The target is the PINc nucleotide binding protein from Fervidicoccus fontis.

Target sequence: MGDLEVIKNIYVVLDTNFLFMHLRKFDVFEEISSLINYKPEFICLESVLNELEKLERKNRKNDNEIKKRIGLIKEKCELQKSNYFSADKDILEIALNLTEKGIVIVATNDRELRRKLRQIGIKSIYYRESENSLETDFEFWL

Starting binder sequence: MSKEDDFEKIFDQFLESLRKVRGQGKEAQRAAARAYFREFAKDADDDEFFELLIFLRAYLRALRQ

Computed backbone of the complex, before any changes:
Amino acid sequence: MGDLEVIKNIYVVLDTNFLFMHLRKFDVFEEISSLINYKPEFICLESVLNELEKLERKNRKNDNEIKKRIGLIKEKCELQKSNYFSADKDILEIALNLTEKGIVIVATNDRELRRKLRQIGIKSIYYRESENSLETDFEFWL
Amino acid sequence: MSKEDDFEKIFDQFLESLRKVRGQGKEAQRAAARAYFREFAKDADDDEFFELLIFLRAYLRALRQ
Repeated sequence: MGDLEVIKNIYVVLDTNFLFMHLRKFDVFEEISSLINYKPEFICLESVLNELEKLERKNRKNDNEIKKRIGLIKEKCELQKSNYFSADKDILEIALNLTEKGIVIVATNDRELRRKLRQIGIKSIYYRESENSLETDFEFWL
Repeated sequence: MSKEDDFEKIFDQFLESLRKVRGQGKEAQRAAARAYFREFAKDADDDEFFELLIFLRAYLRALRQ
């Protein structure tokens, strides 16, 4: 009766390694949206953004492209505060809580974090170097 | 005191805290569970954290009904 009327939000939680990849390789926001054929809500840790800004200030190259990419993180991400010393703990808790609101995907290259996510039924996106592409551990229509 | 004994104590305290909110509505119980999880998970090591998280997931799913 109501299934056809509900479009769930899709949340993508970005791990630290994906934000580093965003600075150095390609626009992860554009690539993830293209991969899933949907414009998700992106979630990032404020502490990771602060770390990236600190590293950029220590980089004396005055790289305008890096500044632009950090600006995109601020524009695209809903920032979440850290509650734990380990970012992985924050990501796991945030992702679990978001499952109450919609479909949750975690973008991470960390094999151990992906294993834990699988154990709690949370989908992941990762970068496959041999293919130079983002890949998923889930089927798109599921 | 062994690590297993320490975790069992933390887990028992978590369960006891959840008992205190059983009479409240489902949304209030879910909010309390997340708050208690954070309280008890703060000092947990990685394995303990994940075990508490698995339990939190099961608890939240049971409250959807």

All structures and binding outcomes here are computed predictions, with no experimental measurement behind them.

The first variant makes two changes to the binder, K42E and L53S. Lys42, in helix 2, grazes the target's Tyr84, while Leu53, in helix 3, rests against the target's Leu92 and Leu96. The variant's predicted grip is far looser than before. Neither new residue keeps a stable contact, and the binder sits differently. Losing a leucine from a hydrophobic patch is a plausible cause, but the charge reversal may also contribute.

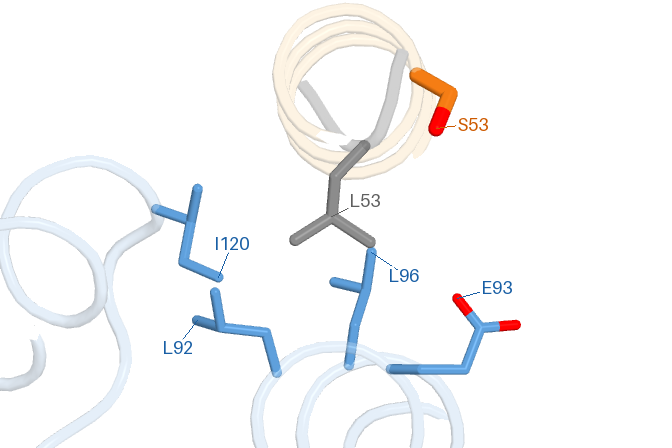
L53S near the target's Leu92, Glu93, Leu96 and Ile120, with the old side chain gray, the new one orange and target residues blue. In every panel, a dashed line is a polar contact in that particular model; a bond that most other predictions lack is treated as absent in the text.

F49M replaces a helix 3 ring that lies against the target's Tyr84, Lys89 and Leu92. The substitution sharply reduces predicted affinity. No reliable binding arrangement emerges, which suggests that a flexible hydrophobic chain cannot stand in for the flat, rigid ring.

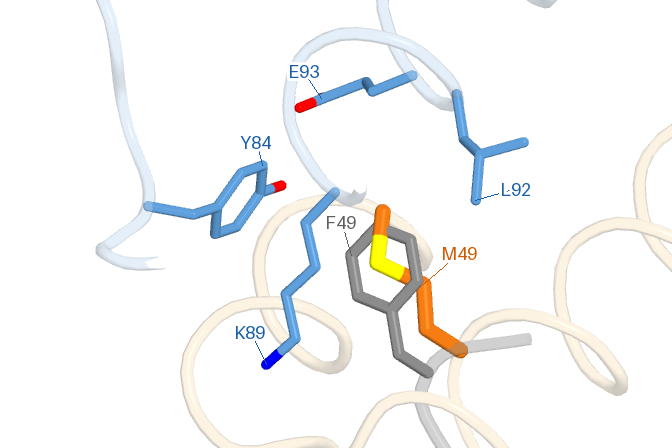
F49M beside the target's Tyr84, Lys89, Leu92 and Glu93.

Next come A41S and R61I. The binder's Ala41, in helix 2, brushes the target's Tyr84, and its Arg61, in helix 3, has no lasting contact. The pair is predicted to be roughly binding-neutral, and the parent sequence stays. Ser41 forms a hydrogen bond with Tyr84, while Ile61 remains unengaged. The new bond may only repay the cost of taking its partners away from water.

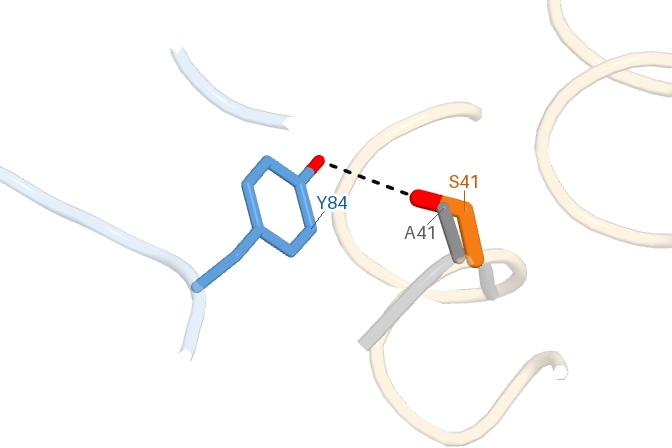
A41S beside the target's Tyr84.

R38A and D46E alter two charged binder residues. Arg38, in helix 2, touches the target's Asn83 and forms a salt bridge with its Glu93, and Asp46, in helix 3, pairs with its Lys89. The model suggests that these changes leave affinity lower than before. Ala38 only skims the target's Tyr84 and Glu93, and the longer Glu46 switches to the target's Lys116. The new salt bridge apparently does not make up for the original pairings, though the effects cannot be separated.

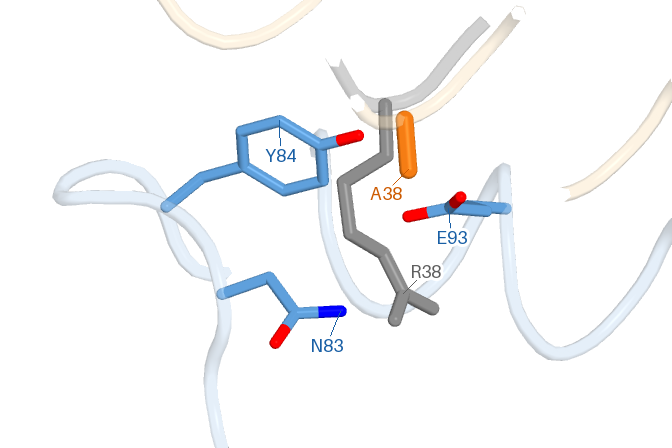
R38A with the target's Asn83, Tyr84 and Glu93.

The binder is changed by A41V and F50W. Ala41 lies at the edge of the target's Tyr84, and Phe50, in helix 3, nestles against the target's Lys116, Gln119 and Ile120. What follows for predicted binding is impairment. Val41 meets Tyr84 more fully and Trp50 also reaches the target's Leu92, but the binder's Phe49 loses Leu92 and its Ala44 loses a backbone hydrogen bond to the target's Lys89. Extra bulk at either site may push neighboring residues out of place.

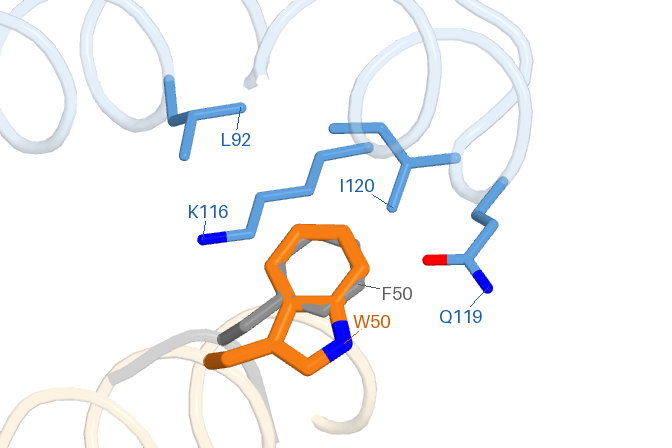
F50W among the target's Leu92, Lys116, Gln119 and Ile120.

L53K puts a charge where the binder's leucine meets the target's Leu92 and Leu96. This variant's modelled grip is looser than the parent's. Lys53 finds no stable partner, and the binder shifts position. As with serine, the likely difficulty is that a polar group suits this oily surface poorly.

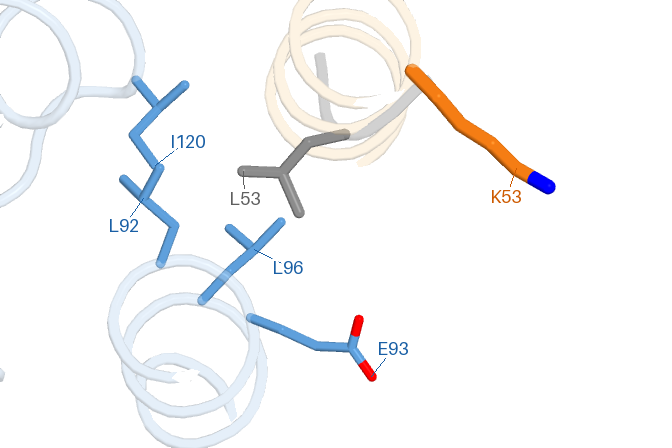
L53K near the target's Leu92, Glu93, Leu96 and Ile120.

A41P replaces the helix 2 alanine that lightly touches the target's Tyr84. The substitution greatly reduces computed affinity. The binder can no longer be placed with confidence. Since serine appears tolerated here, the backbone is the probable cause: proline lacks the amide hydrogen that helical bonding uses.

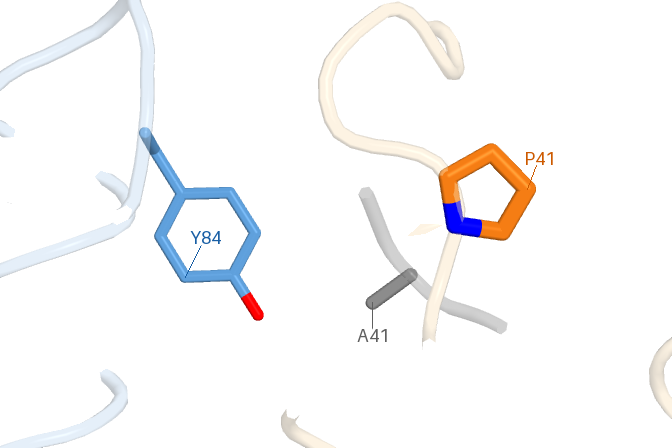
A41P beside the target's Tyr84.

R30I and F50V come together. The binder's Arg30, in helix 2, just reaches the target's Glu100, while Phe50 covers the target's Lys116, Gln119 and Ile120. The pair is a large predicted loss for binding. Ile30 has no persistent contact, and Val50 gives up Ile120, which the binder's Leu53 picks up. The binder's Asp46 also leaves the target's Lys89 for Lys116. Valine may be too short to fill the ring's space, although this variant does not isolate it.

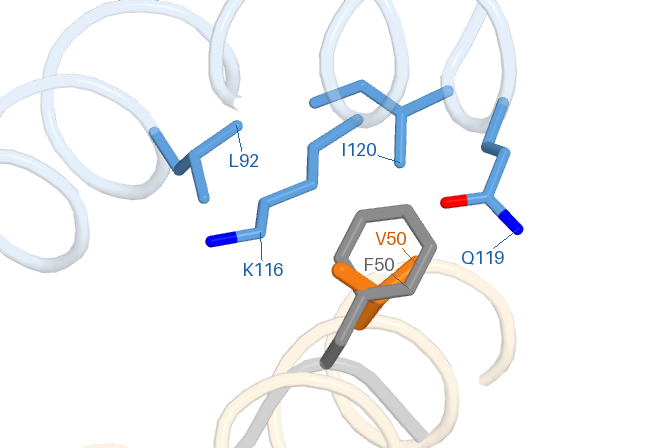
F50V among the target's Leu92, Lys116, Gln119 and Ile120.

A44L enlarges a residue in the loop between binder helices 2 and 3, whose backbone forms a hydrogen bond with the target's Lys89. The model suggests that A44L leaves affinity higher than before, and this variant becomes the parent sequence. Leu44 keeps the backbone bond and adds no target contact, while the binder's Phe49 loses touch with the target's Leu92. The contacts do not explain the gain, though leucine might steady the binder's own fold.

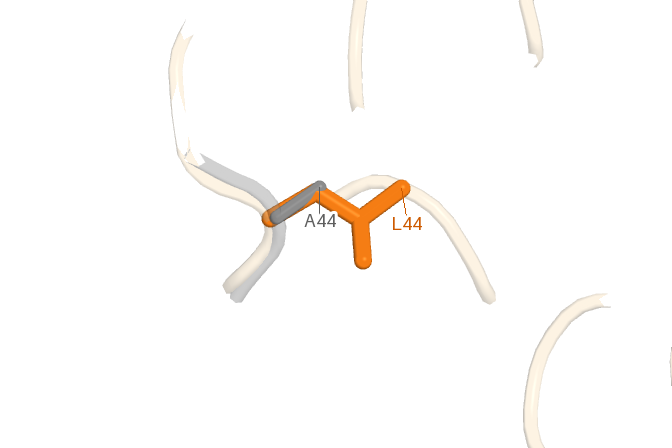
A44L, with no target residue near enough to be drawn.

The new parent is changed by F37H, at a helix 2 ring that leans against the target's Glu93. The predicted consequence is impaired binding. His37 makes only glancing contact with the target's Tyr84 and Glu93. The smaller, more polar ring probably covers the glutamate's carbon chain less well.

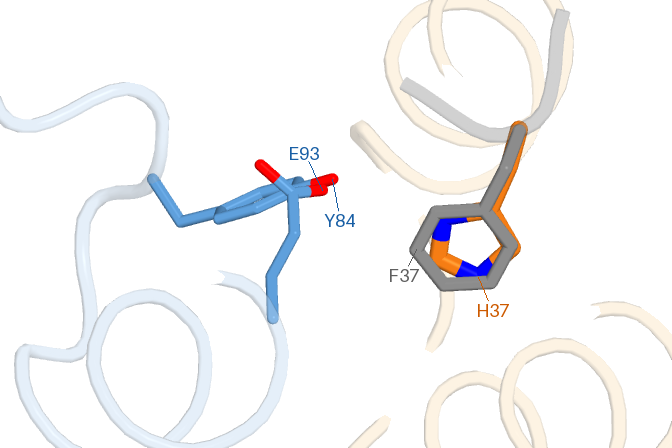
F37H with the target's Tyr84 and Glu93.

R34Q is then combined with F50V. The binder's Arg34, in helix 2, lies along the target's Asn97, and in this parent Phe50 touches the target's Leu92 as well as Lys116, Gln119 and Ile120. The variant's grip is predicted to be looser than before. Gln34 stays against Asn97 and adds a hydrogen bond to it, but Val50 loses Leu92 and Ile120. The binder's Phe49 and Leu53 take up those residues, and Asp46 gains a salt bridge to the target's Lys116, evidently without making good the loss.

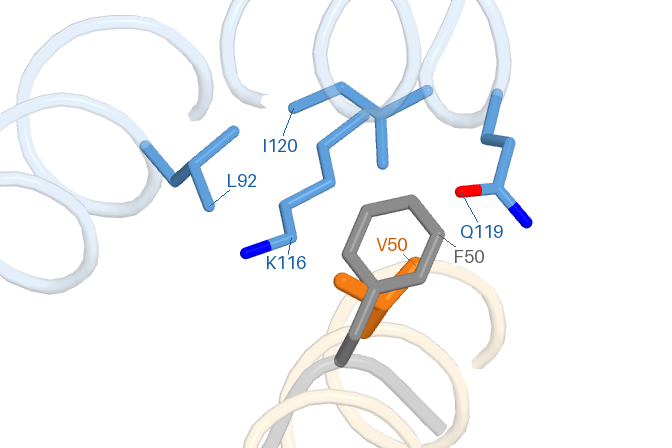
F50V, made alongside R34Q, with the target's Leu92, Lys116, Gln119 and Ile120.

F50V alone removes the same ring from the target's Leu92, Lys116, Gln119 and Ile120. The substitution strongly reduces predicted affinity. Val50 again holds only Lys116 and Gln119, and Asp46 trades the target's Lys89 for Lys116. Farther away, the binder's Arg34 and Leu56 lose the target's Asn97 and Leu96, respectively. Valine is thus enough to do the damage, probably because the ring helps seat the whole interface. The milder loss in the previous variant hints that Gln34 is helpful.

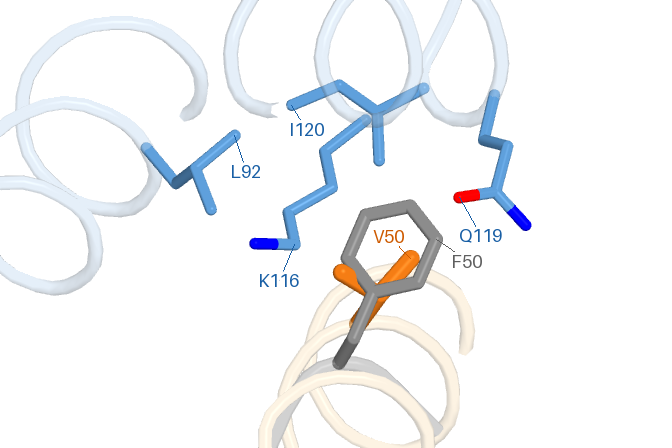
F50V alone, with the target's Leu92, Lys116, Gln119 and Ile120.

L56A shortens a helix 3 side chain that rests on the target's Leu96. It is a predicted loss for binding. Ala56 no longer holds the target, although the binder's Phe49 regains the target's Leu92. A methyl group seems too small to preserve the hydrophobic contact.

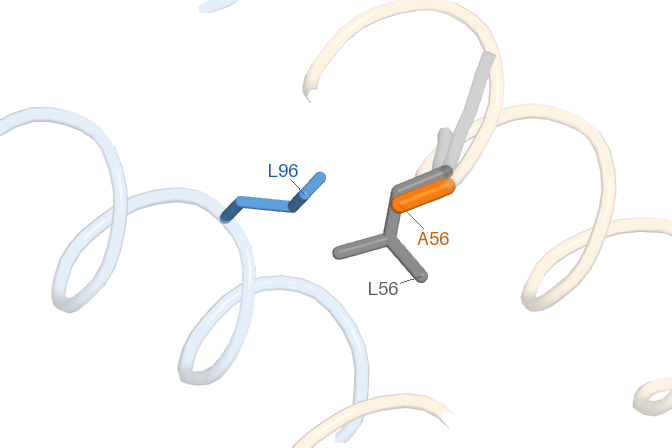
L56A beside the target's Leu96.

Another variant joins R34Q and F49M. The binder's Arg34 contacts the target's Asn97, and Phe49 sits against the target's Tyr84 and Lys89. The model suggests that the pair leaves affinity far lower than before. It yields no trustworthy placement of the binder. F49M did the same by itself in the starting sequence, so methionine is the likelier cause.

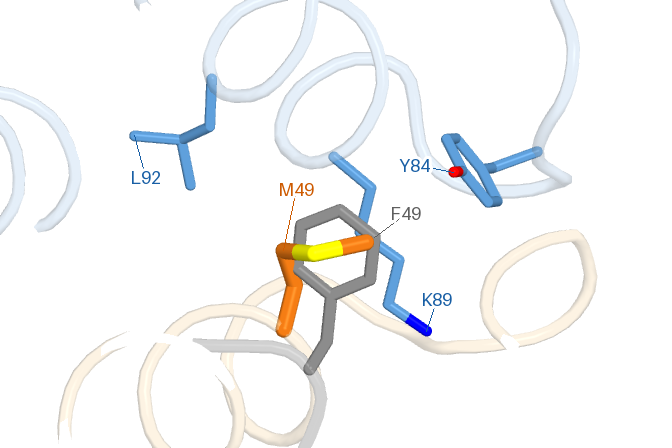
F49M with the target's Tyr84, Lys89 and Leu92, the variant laid onto the parent's pose.

The binder is changed by F49Y, which adds a hydroxyl to the ring facing the target's Tyr84 and Lys89. What follows for computed binding is severe impairment. Yet Tyr49 keeps these contacts, reaches the target's Leu92 and forms a hydrogen bond to the Lys89 backbone. The contacts do not account for the result, though burying a hydroxyl may be costly. Together with methionine, it suggests a need for a ring that is also nonpolar.

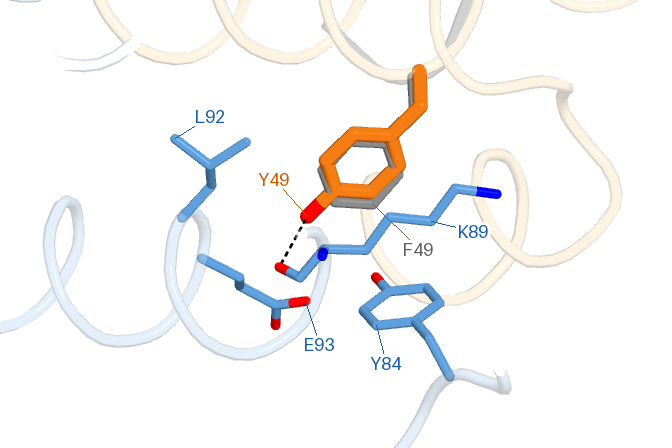
F49Y beside the target's Tyr84, Lys89, Leu92 and Glu93.

K42V replaces the helix 2 lysine that just brushes the target's Tyr84. The variant's predicted grip is much looser than before. Val42 has no stable target contact, and the binder adopts another orientation, as it did in the variant containing K42E. So light a contact hardly explains the loss, and lysine may matter through its charge or its support of the helix.

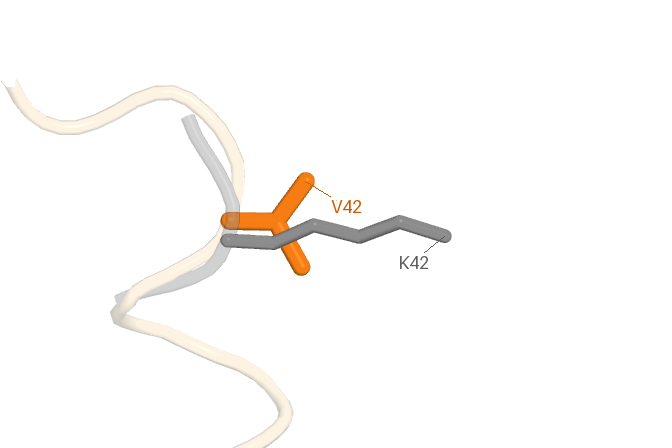
K42V with the parent binder laid onto the variant's pose, and no target residue near enough to be drawn.

R30V and R34Q replace two helix 2 arginines. In this parent, Arg30 forms a salt bridge with the target's Glu100, and Arg34 lies against the target's Asn97. The double substitution enhances predicted affinity and is carried forward. Val30 rests against Glu100, and Gln34 maintains contact with Asn97. From helix 3, the binder's Leu60 now touches Glu100 and its Arg64 forms a salt bridge with it. Shorter side chains may let both helices settle around this glutamate, but neither change can be credited alone.

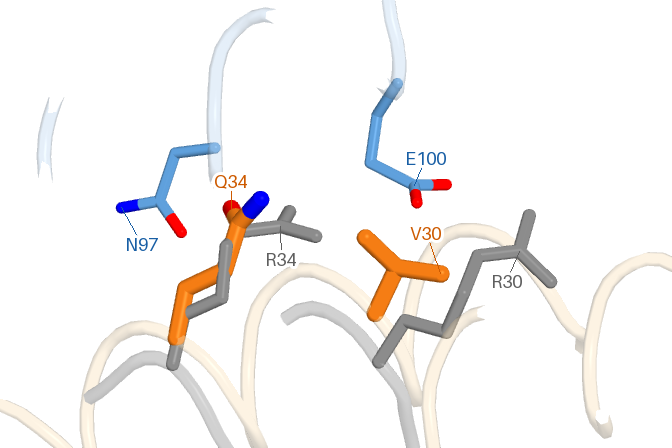
R30V and R34Q with the target's Asn97 and Glu100.

This variant is the best overall. It carries R30V, R34Q and A44L, has a confidently modelled interface, and is predicted to bind far better than the starting design.

Final binder sequence: MSKEDDFEKIFDQFLESLRKVRGQGKEAQVAAAQAYFREFAKDLDDDEFFELLIFLRAYLRALRQ

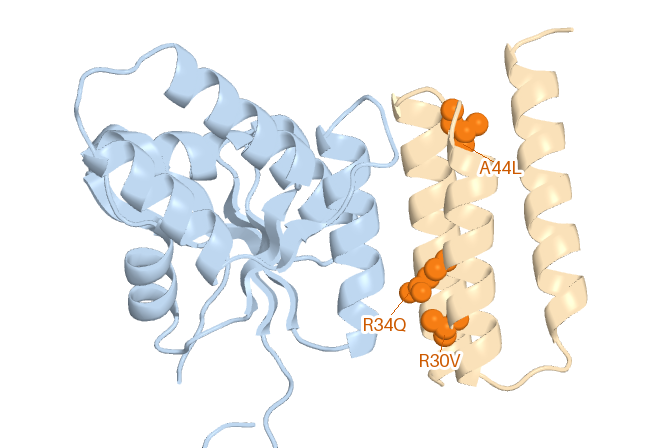
The final complex, with the target pale blue, the binder pale orange and side chains that differ from the start as orange spheres.

For this target, the predictions favor a hydrophobic center on binder helix 3. Phe49 meets the target's Tyr84 and Lys89, Phe50 spans its Leu92, Lys116, Gln119 and Ile120, and leucines at binder positions 53 and 56 cover its Leu96, with Leu53 also reaching Leu92. On helix 2, phenylalanine suits position 37, against the target's Glu93.

Around this center, the favored binder keeps Arg38 paired with the target's Glu93, Asp46 with Lys89 and Arg64 with Glu100. It also retains Arg57, which contacts the target's Leu96 and Ile120 and bonds to the Ile120 backbone, though no variant tests it. Leucine is preferred at loop position 44, lysine at 42, and valine and glutamine together at 30 and 34.

The predictions argue against polar residues at binder position 53, smaller ones at 37, 50 or 56, methionine or tyrosine at 49, and proline at 41. An added hydrogen bond or salt bridge does not by itself improve predicted binding, particularly when the hydrophobic center is disturbed.